Tuning a minibinder against PhoP, substitution by substitution

The surface covered by this binder centred on one helix of the target, where exposed hydrophobic side chains lay among charged ones, and extended to a neighbouring strand and a second helix. The target was the alkaline phosphatase synthesis transcriptional regulatory protein PhoP from Pirellulaceae, possibly just one domain of it.

Target sequence: MPSSRRILIVEDDEAIRFATVLRLRQQGYQTFTASDGEAGLKAALTLRPDMILMDIRMPKLDGLAALRELKGNPETLHIPVVIVSASPGDQSNALDSGAEYFVRKPYSHELLTQVLASAFAAPTLGR

Starting binder, a helical protein of 64 residues: SAASLANMTPEEKAEFLDLLKFAKEEIEEMKREAEEHGSEVLAEITREFEAQFNKFVKLYREIQ

Co-folded model of the target and the binder:
Amino acid sequence: MPSSRRILIVEDDEAIRFATVLRLRQQGYQTFTASDGEAGLKAALTLRPDMILMDIRMPKLDGLAALRELKGNPETLHIPVVIVSASPGDQSNALDSGAEYFVRKPYSHELLTQVLASAFAAPTLGR
Amino acid sequence: SAASLANMTPEEKAEFLDLLKFAKEEIEEMKREAEEHGSEVLAEITREFEAQFNKFVKLYREIQ
Repeated sequence: MPSSRRILIVEDDEAIRFATVLRLRQQGYQTFTASDGEAGLKAALTLRPDMILMDIRMPKLDGLAALRELKGNPETLHIPVVIVSASPGDQSNALDSGAEYFVRKPYSHELLTQVLASAFAAPTLGR
Repeated sequence: SAASLANMTPEEKAEFLDLLKFAKEEIEEMKREAEEHGSEVLAEITREFEAQFNKFVKLYREIQ
């Protein structure tokens, strides 16, 4: 079973990060964490996750800037990114910058589960 | 943050307790993963997660 898809969670709020890890591990994902955009970029290169779940509003390097760096680097551009934001106004910038999905905060754990499953499944239908 | 946990409803507290029970088991798996891969990065992530778990267990007891 290729069951352990590896998700990097980039989130500065410790309680949200903790709960997100547990929910995704309950669903069979392996998880890694980073608390800001700079740590997220390093983790993406070092750990080479199958997907990145990333909040936009973070200290140091924000998630949109981190997304642009990920998609501009040949070593990480293939990693699908799901962007999370409290601001619906961020959606077009995130999608135009290469995010696979955009998730508005607050979100249910059910919605996040469905979005991640869809993001992992999406590349095969149009080929 | 810790303050947002203090505002939970009884249903949210029960769900959080279930997550803490699951987290206890998952921390041991995360330790095994770090050892199997010989990865200091994974080990550091696991230590930070366990520290957060201990903090949230303590907070949960205080808000009962």

The binder laid its second and third helices across the target's F18, V21 and L22, with salt bridges to the target's E14, R23 and R25 around them. Each variant was built from, and compared with, the best design so far, called the parent sequence. All structures and binding effects here were computed, and only experiments could confirm them.

1. The first substitution was A23L, in the binder's second helix, where alanine rested against the target's F18 and L22. With this change, predicted binding went down. The variant could not be placed reliably on the target, perhaps because leucine needed more room than the two surfaces left. The parent sequence was kept.

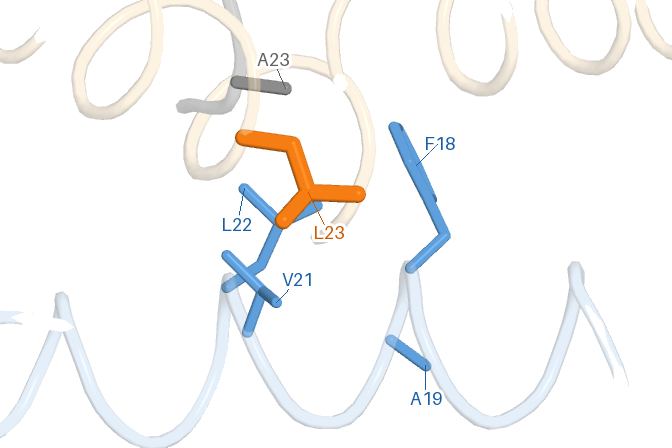
A23L near the target's F18, A19, V21 and L22, with the variant laid onto the earlier pose (old side chain gray, new one orange, target residues blue). The close-ups each come from a single predicted structure, whose polar contacts are dashed; some don't hold up in repeat predictions, and the text doesn't count them.

2. F22I replaced a second-helix phenylalanine that lay against the target's L22, R25 and Q26. Relative to the parent sequence, it did essentially nothing to predicted binding. Isoleucine reached only the target's Q26, but the binder's E26 now touched the target's L22, which may have offset the loss. The substitution was not carried forward.

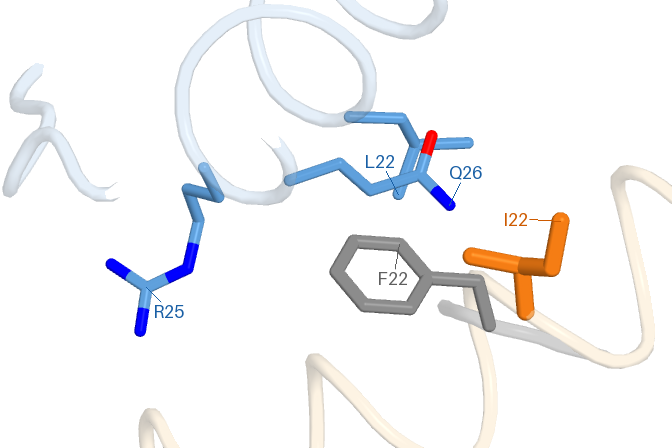
F22I with the target's L22, R25 and Q26.

3. L19Q+A23L changed two second-helix residues: L19, which contacted the target's L22 and R23, and A23, which contacted its F18 and L22. When introduced together, they impaired modelled binding, and no dependable pose emerged. A23L had done the same alone, so the effect of the polar glutamine could not be judged. Both were dropped.

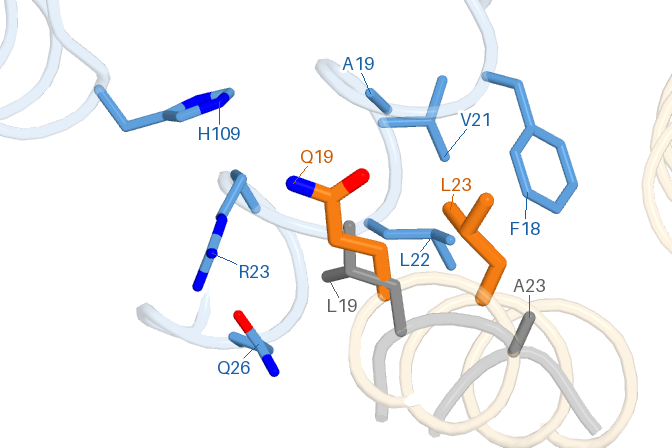
L19Q+A23L laid onto the earlier pose, near target residues including F18, L22, R23 and Q26.

4. E29Y altered a second-helix glutamate that only grazed the target's R25. The resulting binder was predicted to bind about as before. Tyrosine found no lasting partner, and the salt bridge from the binder's E33 to the target's R25 disappeared without evident cost. Position 29 seemed peripheral, and the parent sequence stood.

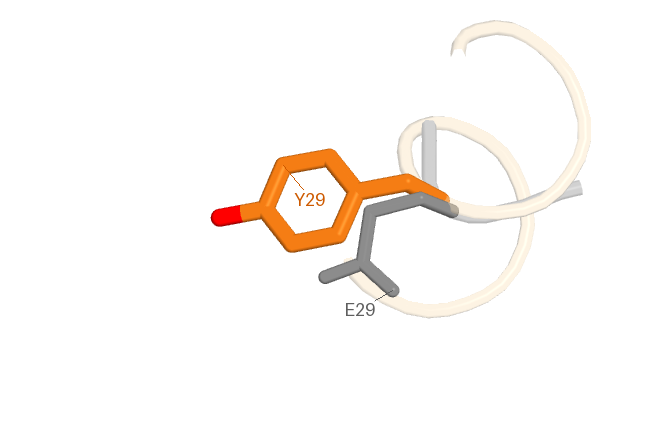
E29Y, with the old binder laid onto the new pose and no target residue close enough to draw.

5. A23G removed the methyl group that sat against the target's F18 and L22. It strengthened predicted binding. Glycine hardly reached the target's L22, and the pose shifted: the binder's F49 gained the target's R25, and its F56 gained the target's A19 and L22, while the binder's L20, F22 and M30 each lost a contact. Glycine usually destabilizes a helix, but here less bulk may have let the binder settle differently, in keeping with the poor result for leucine. This became the parent sequence.

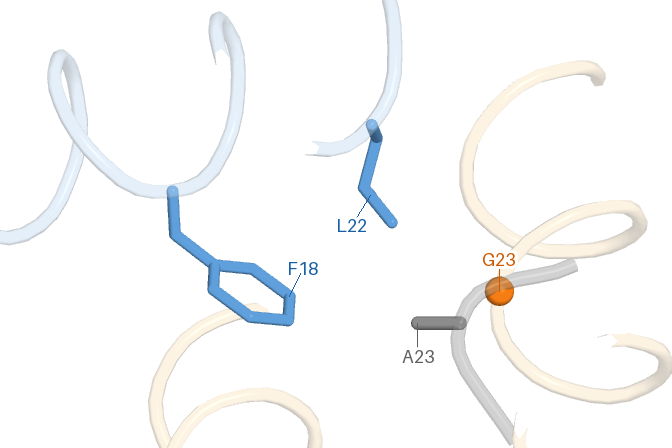
A23G with the target's F18 and L22.

6. F53H exchanged a third-helix ring that leaned on the target's F18. With histidine there, computed binding went up. The smaller, more polar ring still met the target's F18. The binder's E26 regained contact with the target's R25, and its F56 traded the target's A19 and L22 for E14. A subtle reseating may have helped, though the contacts gave no clear explanation. F53H was carried forward.

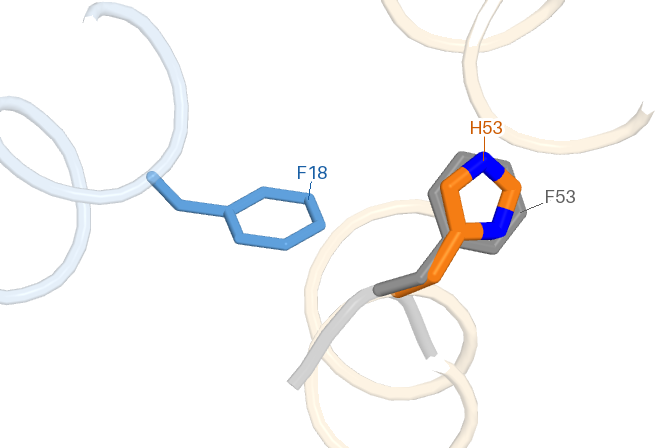
F53H with the target's F18.

7. F16Y+F49I changed the binder's F16, which touched the target's A19, and its third-helix F49, which spanned the target's F18, L22 and R25. The pair reduced predicted binding. Tyrosine kept its contact and added a hydrogen bond to the backbone of the target's A15, whereas isoleucine lost the target's L22. The binder's M30 also replaced its E26 in packing against the target's R25. Poorer coverage of the hydrophobic patch was a plausible cause, but neither substitution was tested alone, and neither was kept.

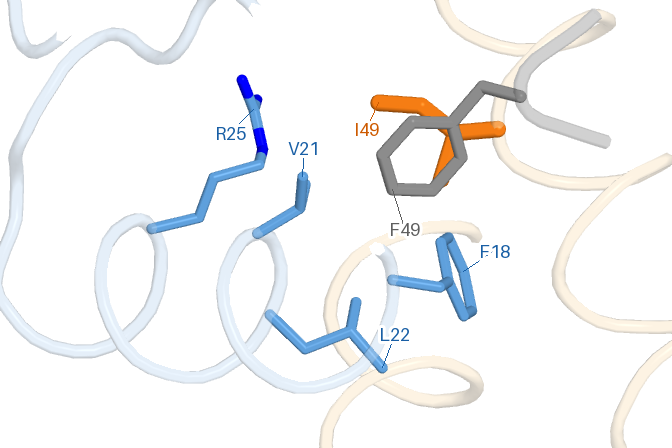
F49I with the target's F18, V21, L22 and R25.

8. F56A shortened a third-helix side chain that covered the target's E14, A15 and F18. When introduced into the parent sequence, it severely impaired predicted binding, leaving no trustworthy pose. A methyl group could hardly bury the same surface, suggesting that the ring anchored this end of the interface. Phenylalanine stayed.

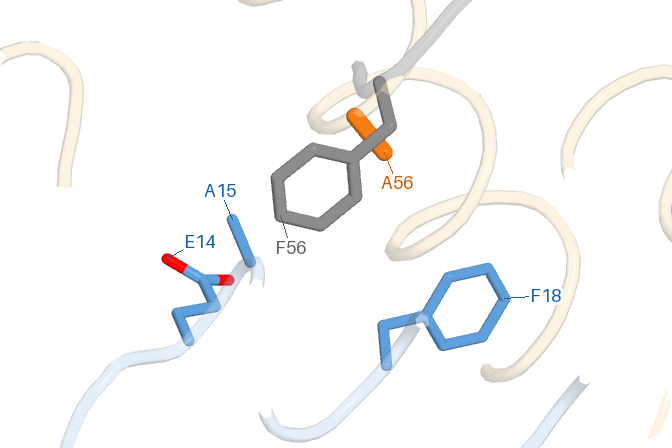
F56A with the target's E14, A15 and F18.

9. L19K replaced the binder leucine nestled against the target's A19, L22 and R23. This variant was predicted to bind much less readily, and its position on the target was unresolved. Lysine would have brought a charge onto a greasy surface, beside an arginine of the same sign, which probably explained the loss. It was discarded.

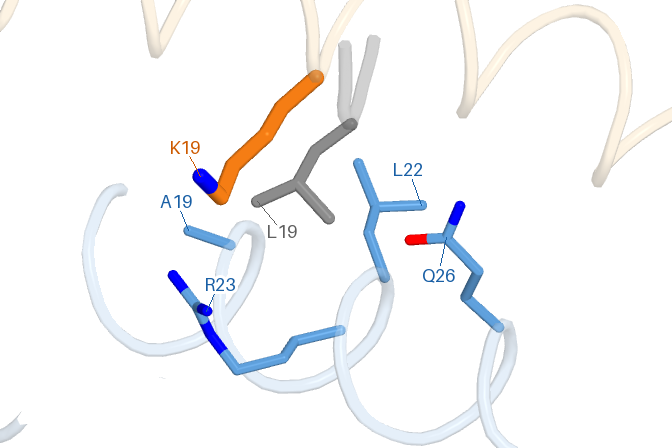
L19K with the target's A19, L22, R23 and Q26.

10. I45Q changed a third-helix isoleucine that had touched the target's F32 in the starting design but now had no consistent partner. It strengthened modelled binding. Glutamine lay against the target's T33 and hydrogen-bonded to its backbone, an amide being well suited to the exposed edge of a strand. The binder's L20 returned to the target's F18, and its M30 and E33 to the target's R25, while its S4, L5 and F16 lost their contacts. The new hydrogen bond may have steadied this arrangement, which became the parent sequence.

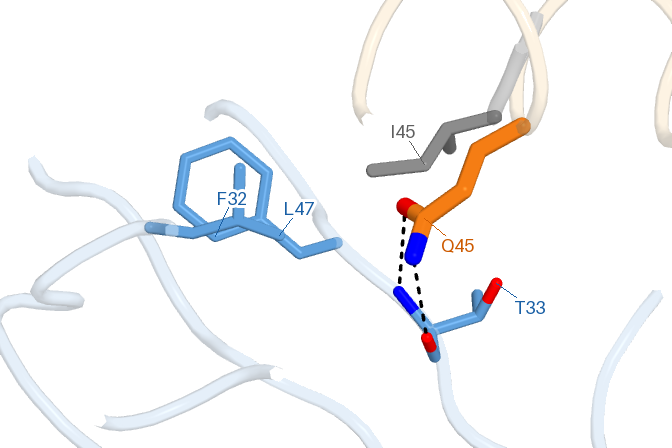
I45Q with the target's F32, T33 and L47, the old binder laid onto the new pose.

11. F22I was tried in this newer background, where the phenylalanine still contacted the target's L22, R25 and Q26. With it, predicted binding went down. Isoleucine again reached only the target's Q26. The binder's E26 gained contacts with the target's L22 and Q26 but stopped packing against R25, and the binder's Q52 left the target's F18. The revised interface apparently depended more on the ring, a reminder that tolerance in one parent sequence need not carry over to another. F22I was set aside.

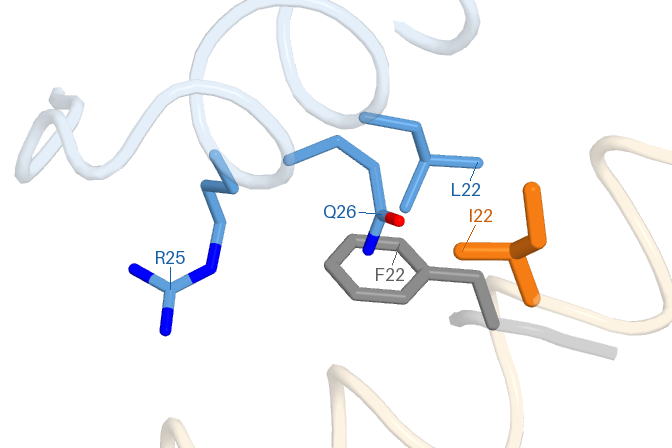
F22I with the target's L22, R25 and Q26.

12. E26H replaced a second-helix glutamate that lay along the target's R25 and formed a salt bridge with it. What this did to computed binding was reduce it sharply. Histidine made no persistent contact, probably because it offered neither the negative charge nor the flexible shape that suited arginine. The parent sequence was retained.

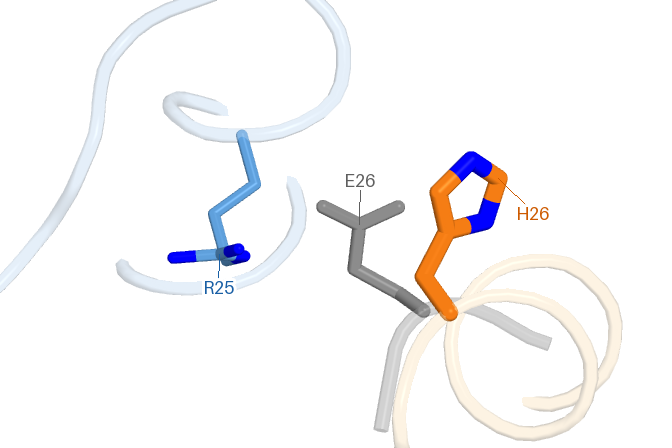
E26H with the target's R25.

13. A2I enlarged a residue in the binder's first helix that had no regular contact with the target. It had no appreciable effect on predicted binding. Isoleucine also stayed clear of the target, so its extra hydrophobic surface presumably had nothing to act on. It was not adopted.

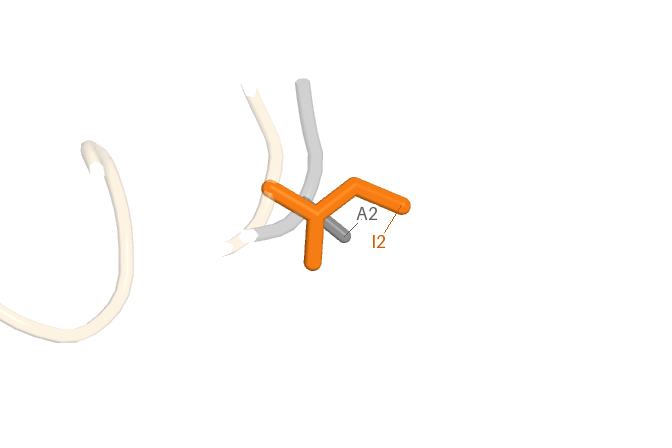
A2I, with no target residue close enough to draw.

14. F49W enlarged the binder ring that now sat on the target's F18, V21 and L22. The binder was then predicted to bind less readily. Tryptophan touched the same residues, and the binder's Q52 even gained a hydrogen bond to the target's E14, so the contacts did not explain the decline. The larger ring may simply have fitted less well. Phenylalanine remained.

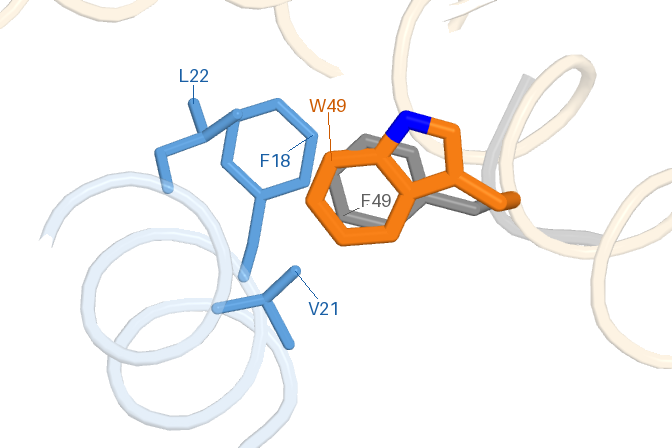
F49W with the target's F18, V21 and L22.

15. F22I+E33M altered the binder ring that met the target's L22, R25 and Q26, along with the second-helix glutamate that paired with the target's R25 and touched its Q30. The combination greatly weakened predicted binding. Isoleucine kept only the target's Q26, and methionine found no stable partner. The binder's Q45 shifted its packing from the target's T33 to F32, and its Q52 left the target's F18. F22I alone had cost less in the same parent sequence, so losing the salt bridge probably added to the damage, although its loss had seemed harmless in variant 4. Neither substitution was kept.

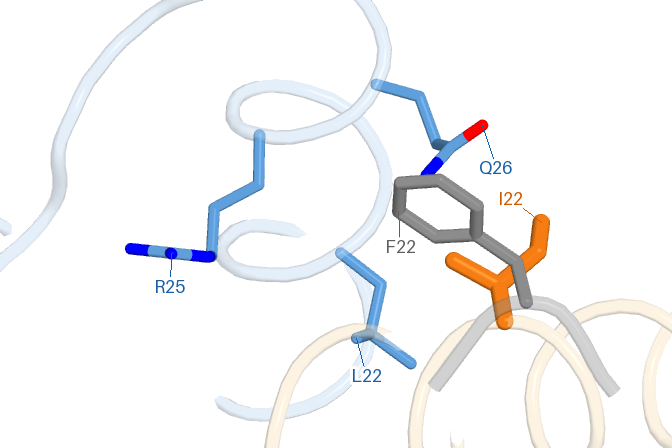
F22I with the target's L22, R25 and Q26.

16. E26Q+Q52M neutralized the binder glutamate paired with the target's R25 and replaced a third-helix glutamine resting on the target's E14 and F18. With both in place, modelled binding went down. The new glutamine touched the target's L22 and R25, with a hydrogen bond to R25 in place of the salt bridge, while methionine kept the old contacts. The missing charge would fit the result for E26H, but the two effects could not be separated. The parent sequence stood.

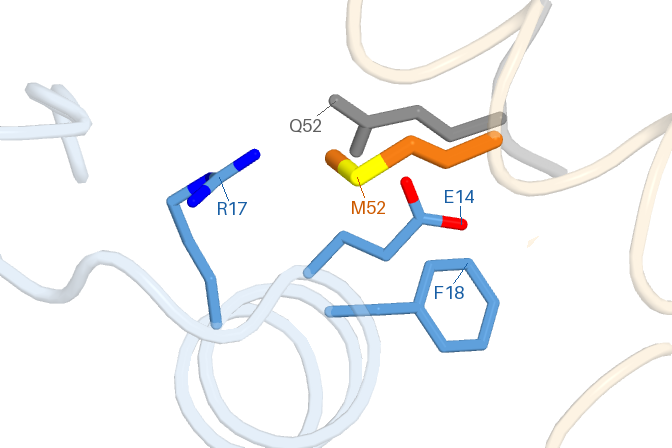
Q52M with the target's E14, R17 and F18.

17. M30L+Q52S changed a second-helix methionine lying against the target's R25 and the glutamine on its E14 and F18. Relative to the parent sequence, the pair improved predicted binding. Leucine kept the contact with R25, and serine kept both of its neighbours while hydrogen-bonding to the target's E14. The binder's E48 gained a salt bridge to the target's R17 and its Q45 reached the target's F32, though its E26 packed less against R25. The shorter serine may have made room for these polar pairings, but neither substitution could be credited alone. Both were kept.

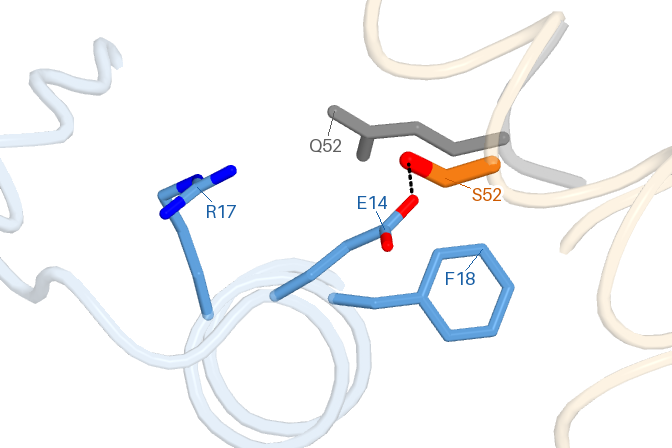
Q52S with the target's E14, R17 and F18.

That variant was the best overall. It carried A23G+M30L+I45Q+Q52S+F53H, had a confidently modelled interface, and was predicted to bind far better than the starting design.

Final sequence: SAASLANMTPEEKAEFLDLLKFGKEEIEELKREAEEHGSEVLAEQTREFEASHNKFVKLYREIQ

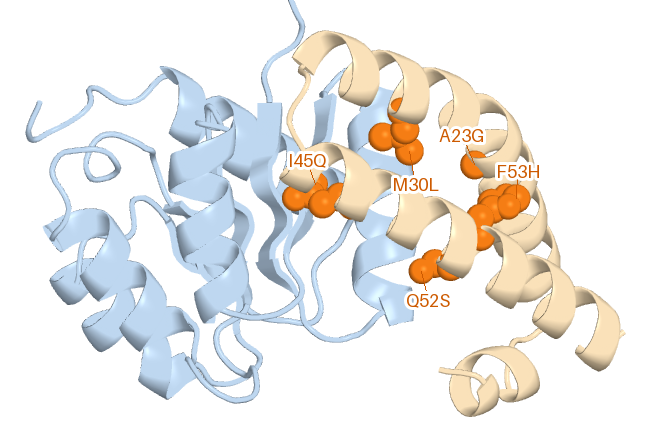
The whole final complex, with the target pale blue, the binder pale orange and side chains that differ from the start as orange spheres.

For this target, the predictions favored a closely fitted hydrophobic cover over its F18, V21 and L22, supplied by leucine at binder position 19 and phenylalanines at 22, 49 and 56. They preferred glycine at binder position 23 and histidine at 53, so more bulk was not a general route to improvement. Around that core they favored polar partners: glutamates at binder positions 26 and 33 for the target's R25, and glutamine at 45 for the backbone of the target's T33. Serine at 52, facing the target's E14, was favored together with leucine at 30. The changes to avoid in the binder were leucine at 23, a positive charge at 19, a smaller residue at 56 or, in the later background, at 22, tryptophan at 49, and probably any loss of the acidic residues around the target's R25.